User: The target is a bacterial transcriptional regulator of the ArsR family.

Target sequence: MHPNIEAKAKVFKALGHPSRLAIVEALCDGELCVCDIVPVVGRDISTVSKHLSLLKEAGILQHSKRGTNVYYRLAMDCVPGFLSCLENFLGKRFEEQARAYASNSIKKM

Starting minibinder: GPEISDEELEMLVAFIEGAKKTADDMTPEEKEEARRLVEGMAEFVNINSKSPEKKARMQRVADAALRALS

Modelled complex:
Amino acid sequence: MHPNIEAKAKVFKALGHPSRLAIVEALCDGELCVCDIVPVVGRDISTVSKHLSLLKEAGILQHSKRGTNVYYRLAMDCVPGFLSCLENFLGKRFEEQARAYASNSIKKM
Amino acid sequence: GPEISDEELEMLVAFIEGAKKTADDMTPEEKEEARRLVEGMAEFVNINSKSPEKKARMQRVADAALRALS
């Protein structure tokens, strides 16, 4: 496997979890503190911290301390483009499922 | 449209393998969402590839992940 492809595959593998996708999507608009990330995932803080660590190890996120809080941000410019591509992979074949998601998420407006 | 490249297939397979690997750590809601994503990717390849080999590989990978996500 070409080294560039292997590095990209590692990133895609790390994104292969709904909670990790939700974290990355939430960070597309800028950095967030852990306290704001926890509700996005809807799991306990130890589970969310594990996901954040995995994403950081894969190079997808980085963190910084700001006052007494730890903030996370996207470290890879290509990730928002990947999320857009993922939505396109749902295609017309799954239009009903995509419409149902959009209706429930009209709220995520 | 253009055939799915080997690189695109490898990225989809890697994503699905990640979901399979961590399925035991998922809630029922997370498993349901992961199953939808895996099924969507498998269907995308089935519709958009002319390669029986790529279709068969994606189906095998997806089936294994769906069993883990059940």

Model: Every structure and outcome here comes from computed predictions, not from measured affinities.

User: Would the G18E/L37W mutant hurt the binder's grip on the target?

Model: No, it is predicted to improve it, and becomes the current lead. In binder helix 1, G18 only grazes the target's K13 and G16, whereas E18 rests against both and forms a salt bridge with R20. In helix 2, L37 just reaches the target's L21, while the larger W37 covers H17, P18, L21 and L90. Either edit, or both, could explain the gain.

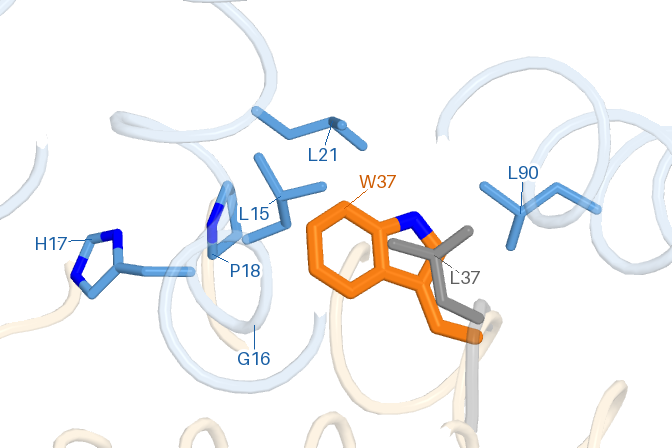
L37W near target H17, P18, L21 and L90, with the old side chain gray, the new one orange and target residues blue. Dashes in these pictures mark polar contacts in a single prediction; only those that persist from model to model count as bonds in the text.

User: Should F15Q be avoided?

Model: Yes, predicted binding drops sharply. F15, in binder helix 1, lies against the target's L15, G16 and L86. With glutamine the binder cannot be placed reliably, suggesting that this greasy patch needs a nonpolar partner.

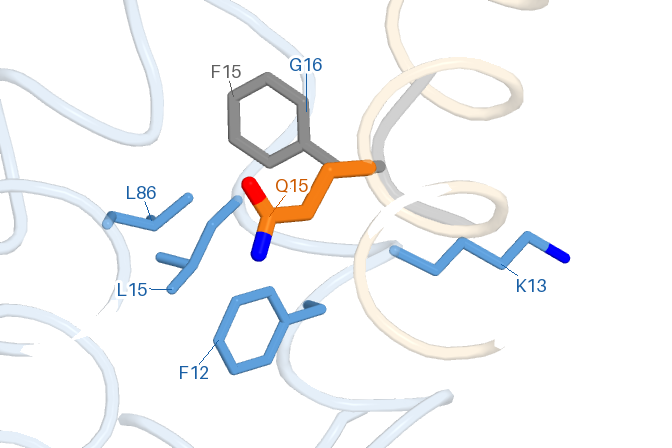
F15Q laid onto the earlier design's pose, near target L15, G16 and L86.

User: Which direction does the affinity move with K21E?

Model: Upward, in the prediction, so the edit joins the current lead. K21 in binder helix 1 puts a positive charge beside the target's K13, and glutamate turns that likely repulsion into a salt bridge. The binder's E18 now pairs with K13 too, and its T22 meets the target's H17.

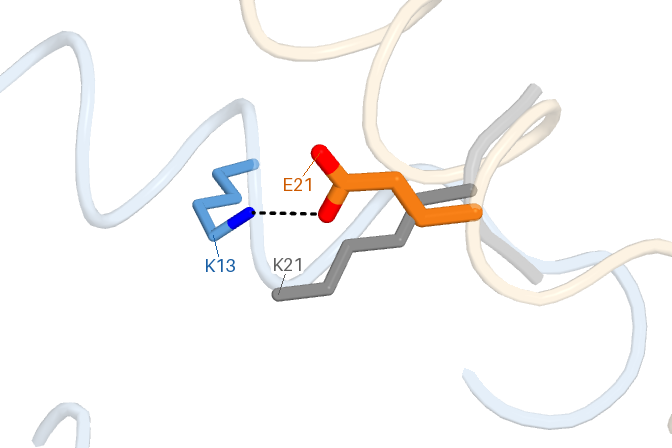
K21E beside target K13.

User: How would E18Q change the binder's engagement with the target?

Model: Modelled engagement weakens greatly, and no dependable pose emerges. The binder's E18 bridges the target's K13 and R20. Glutamine is similar in size but neutral, so the negative charge appears to be what matters.

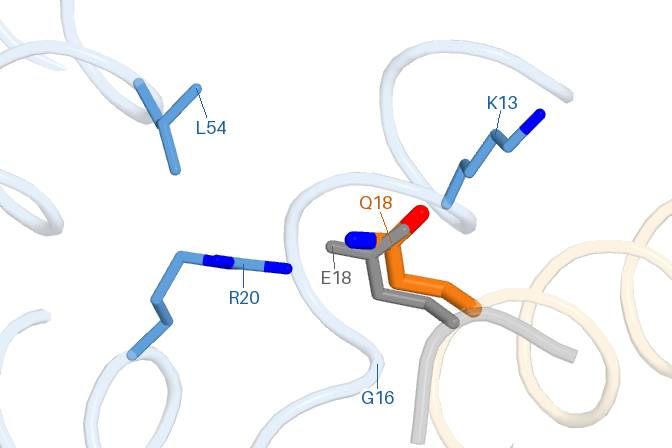
E18Q with target K13, G16 and R20.

User: Would E7T loosen the binder's hold?

Model: Yes, weaker binding is expected. Early in binder helix 1, both side chains touch the target's I5, so the direct contacts don't explain the drop. Threonine does lack the charge that pairs with the target's K8 in the starting model, and it suits helices less well.

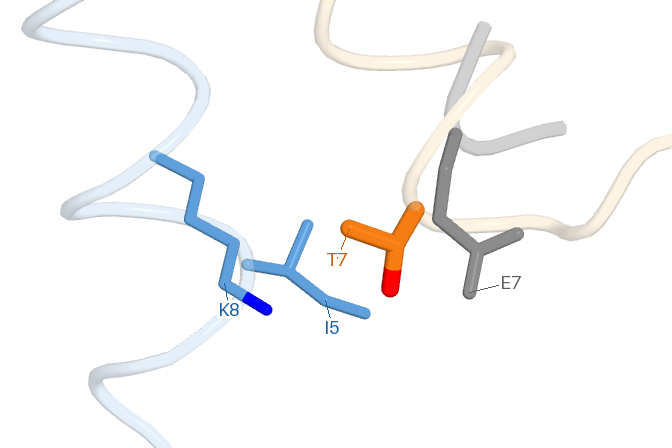
E7T next to target I5 and K8.

User: Is M11A/A14L a pair to avoid?

Model: Yes, computed binding falls steeply. In binder helix 1, M11 spans the target's K8 and F12, but alanine reaches only F12. A14 sits against the target's A9 and K13, while leucine keeps only A9. Shrinking one side chain may leave a gap and enlarging the other may crowd the helix, but their effects can't be separated.

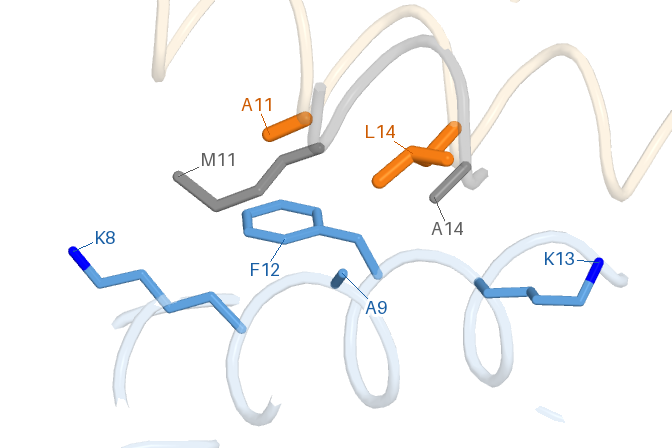
M11A/A14L facing target K8, A9, F12 and K13.

User: Which way does E33I move the affinity?

Model: Essentially nowhere, as predicted, so the current lead stays. In binder helix 2, isoleucine sits more snugly against the target's P18 than glutamate does, while the binder's T22 loses the target's H17. The extra nonpolar contact brings no net benefit.

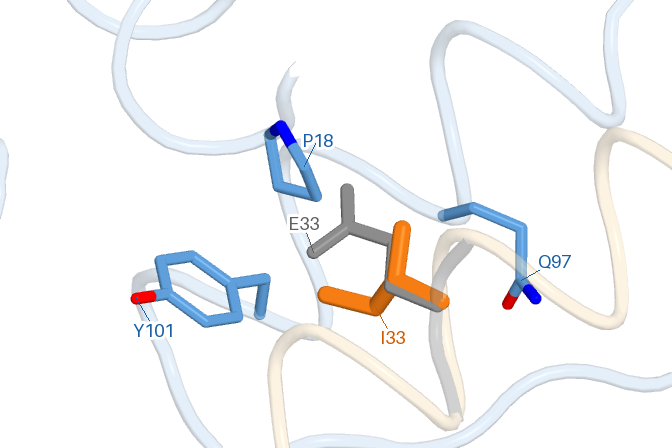
E33I near target P18, Q97 and Y101, with the old binder laid onto the new pose.

User: What would F15N/T27V do to engagement?

Model: It is predicted to weaken it severely. The binder's F15 nestles among the target's F12, L15, G16, L21 and L86. Asparagine hydrogen-bonds to the backbone of F12 and L15 but gives up most of that nonpolar contact. In the binder's loop, V27 touches the target's R43 just as T27 does. Given F15Q, losing the ring is the likelier cause.

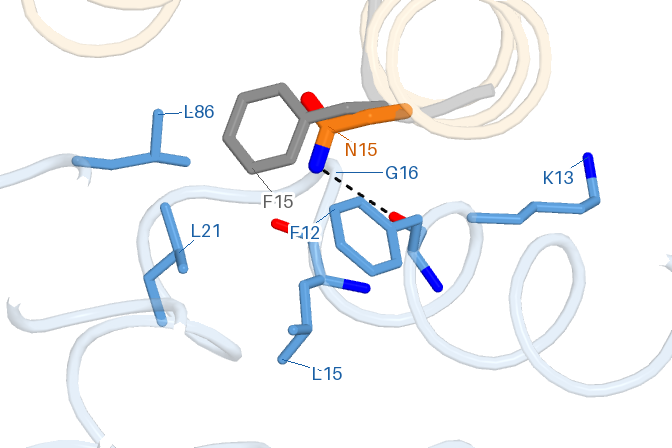
F15N among target F12, L15, G16, L21 and L86.

User: Would E8Q/A34S hurt the binder's grip?

Model: No, the modelled grip improves, and both edits enter the current lead. Position 8 in binder helix 1 has no lasting target contact either way. In helix 2, S34 rests on the target's P18, which A34 only skims. The binder's W37 also gains the target's L86 and E87 while losing H17. A subtle reseating may help, though neither edit can be credited alone.

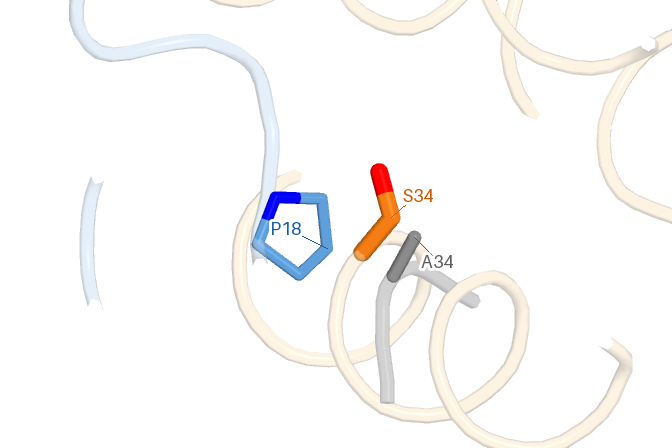
A34S beside target P18.

User: Should E43K/F44M be avoided?

Model: Not necessarily; it is predicted to be neutral, and the current lead is kept. In binder helix 2, lysine forfeits the salt bridge from E43 to the target's R93, while methionine takes over the contact of F44 with the target's F89. That salt bridge looks dispensable, unless methionine compensates for it.

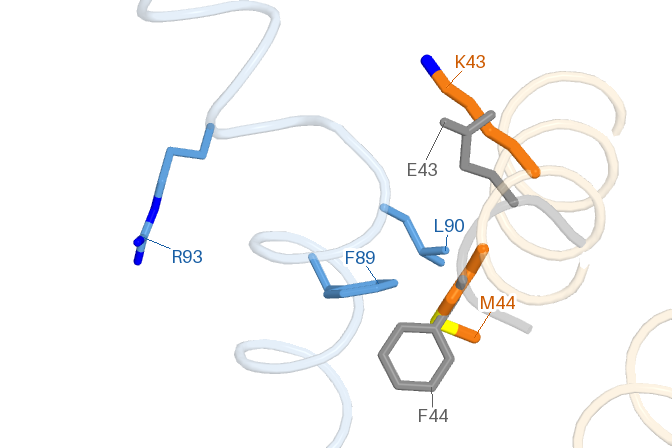
E43K/F44M near target F89, L90 and R93.

User: Where does the affinity go with T22S/E33I?

Model: The predicted affinity stays put, and neither edit is kept. In binder helix 1, T22 brushes the target's G16 and H17, and serine brushes only H17. The binder's residue 33 touches the target's P18 as either glutamate or isoleucine, so little changes.

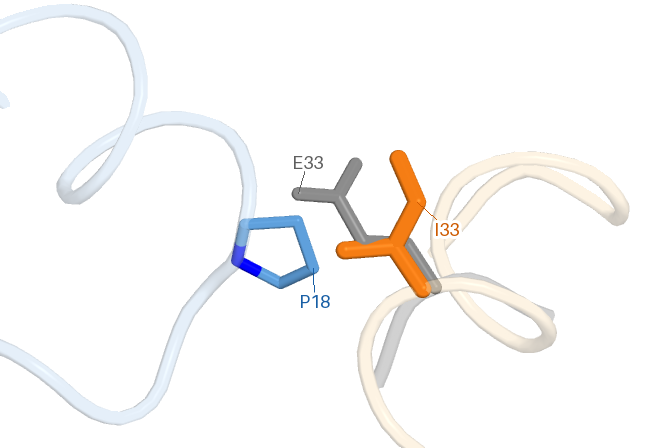
E33I against target P18.

User: How would M11L/F15I alter engagement?

Model: Computed engagement becomes much weaker. The binder's L11 keeps the target's K8 and F12 and adds I5 and A9. However, I15 reaches only the target's F12, abandoning L15, G16 and L21. The edits aren't separated, but a short, branched side chain seems a poor substitute for the flat ring.

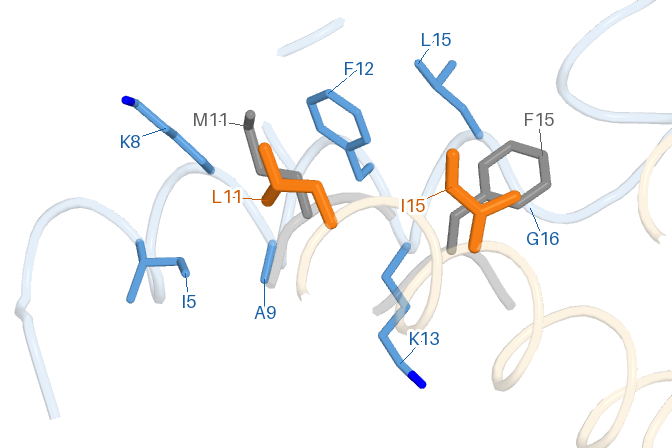
M11L/F15I along target I5, K8, A9, F12, L15 and G16.

User: Would F15Y hurt the binder's grip?

Model: Yes, it is expected to weaken binding, though less than the earlier mutants at this position. Tyrosine retains the target's L15, G16 and L21, so the contacts offer no clear reason. Its hydroxyl may be costly to bury among leucines.

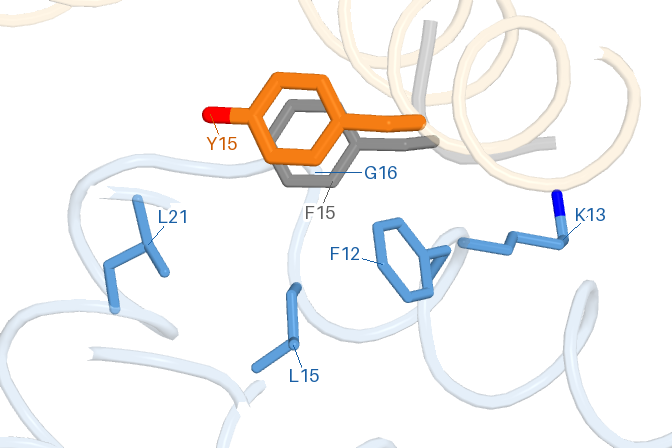
F15Y near target L15, G16 and L21.

User: Is E7R/E10D best avoided?

Model: Yes, predicted binding drops. In binder helix 1, R7 still touches the target's I5 but replaces a salt bridge to K8 with a like-charge encounter. The shorter D10 loses the target's M1 and I5, which E10 reaches. Both losses plausibly contribute.

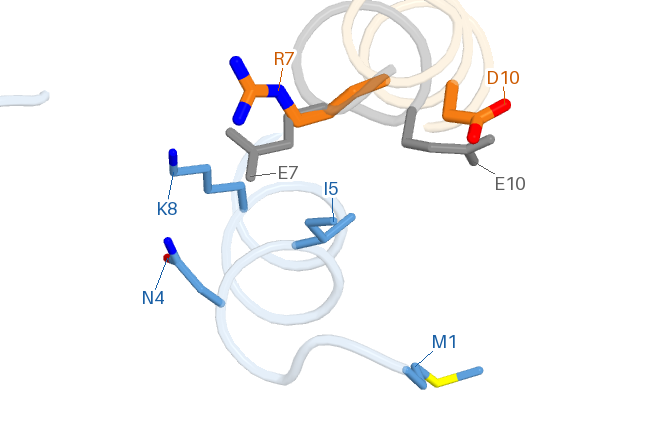
E7R/E10D near target M1, I5 and K8.

User: Which direction does E18Y take the affinity?

Model: Far downward, by prediction, with no trustworthy pose. Tyrosine adds bulk but cannot replace the salt bridges from the binder's E18 to the target's K13 and R20. As with glutamine, the missing charge is the likely problem.

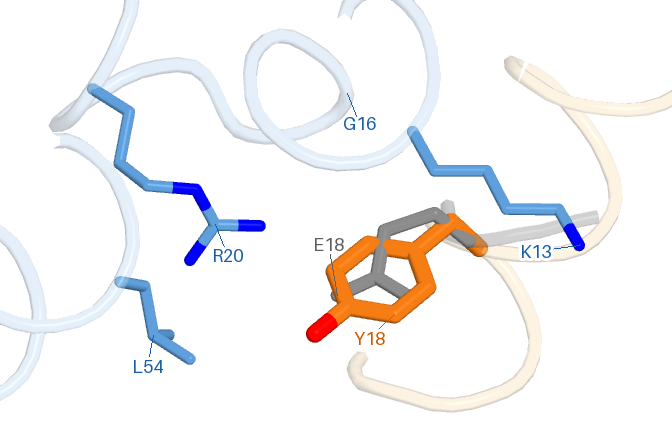
E18Y with target K13, G16 and R20.

User: How would F44H change engagement?

Model: Modelled engagement is about unchanged, so the current lead stands. The binder's H44 keeps phenylalanine's contact with the target's F89 and adds a hydrogen bond to the backbone of N88. Other contacts shuffle without net gain, and this position appears tolerant.

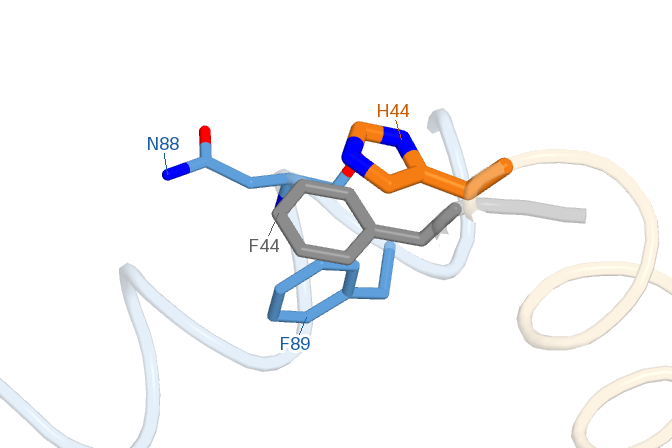
F44H beside target N88 and F89.

User: Would F15L/E43Q weaken the binder's hold?

Model: Yes, the predicted loss is large. Leucine at binder position 15 touches the target's F12 and G16 but misses L15 and L21. The binder's Q43 loses the salt bridge to the target's R93. Since E43K/F44M sheds that bridge harmlessly, F15L is the stronger suspect.

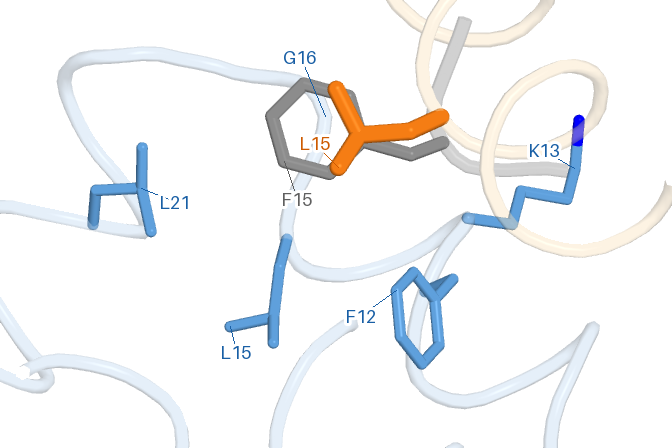
F15L among target F12, L15, G16 and L21.

User: Should F15K be avoided?

Model: Yes, computed binding falls drastically, and the binder finds no convincing placement. Lysine would bring a charge to the nonpolar patch that phenylalanine covers at the target's L15, G16 and L21, and burying it there is probably costly.

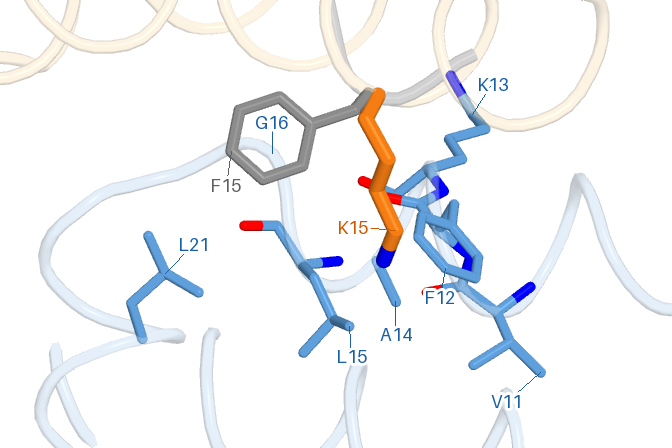
F15K laid onto the earlier design's pose, near target F12, L15, G16 and L21.

User: Which design comes out best overall?

Model: The one carrying E8Q/G18E/K21E/A34S/L37W. It is predicted to bind far better than the start, with a confidently modelled interface.

Final sequence: GPEISDEQLEMLVAFIEEAKETADDMTPEEKEESRRWVEGMAEFVNINSKSPEKKARMQRVADAALRALS

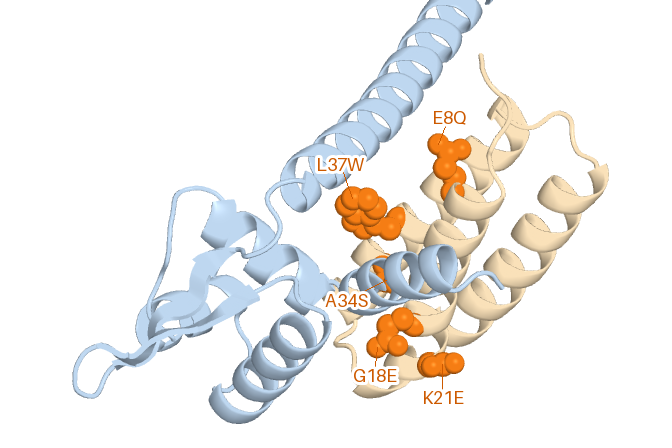
The whole final complex, with the target pale blue, the binder pale orange and side chains that differ from the start as orange spheres.

User: What does this target want from a binder?

Model: The predictions favor a nonpolar anchor with acidic neighbours on binder helix 1. Position 15 does best as phenylalanine, against the target's L15, G16 and L21. Every mutant replacing it fares worse, even with tyrosine. Glutamate is favored at 18, pairing with the target's K13 and R20, and at 21, also pairing with K13. Further along the same face, the predictions support keeping E7, E10, M11 and a small A14 against the target's N-terminal helix, though the last three are only changed in pairs.

On binder helix 2, the best design spreads W37 over the target's L21, L86, E87 and L90 and sets S34 against P18, but neither edit is tested alone. Binder positions 22, 33, 43 and 44 seem tolerant of the changes tried. The binder's M26, A19 and E30 also contact the target, but are never varied.

The predictions argue against polar, charged or smaller side chains at binder position 15, losing the negative charge at 18, and placing positive charges next to the target's K8 or K13.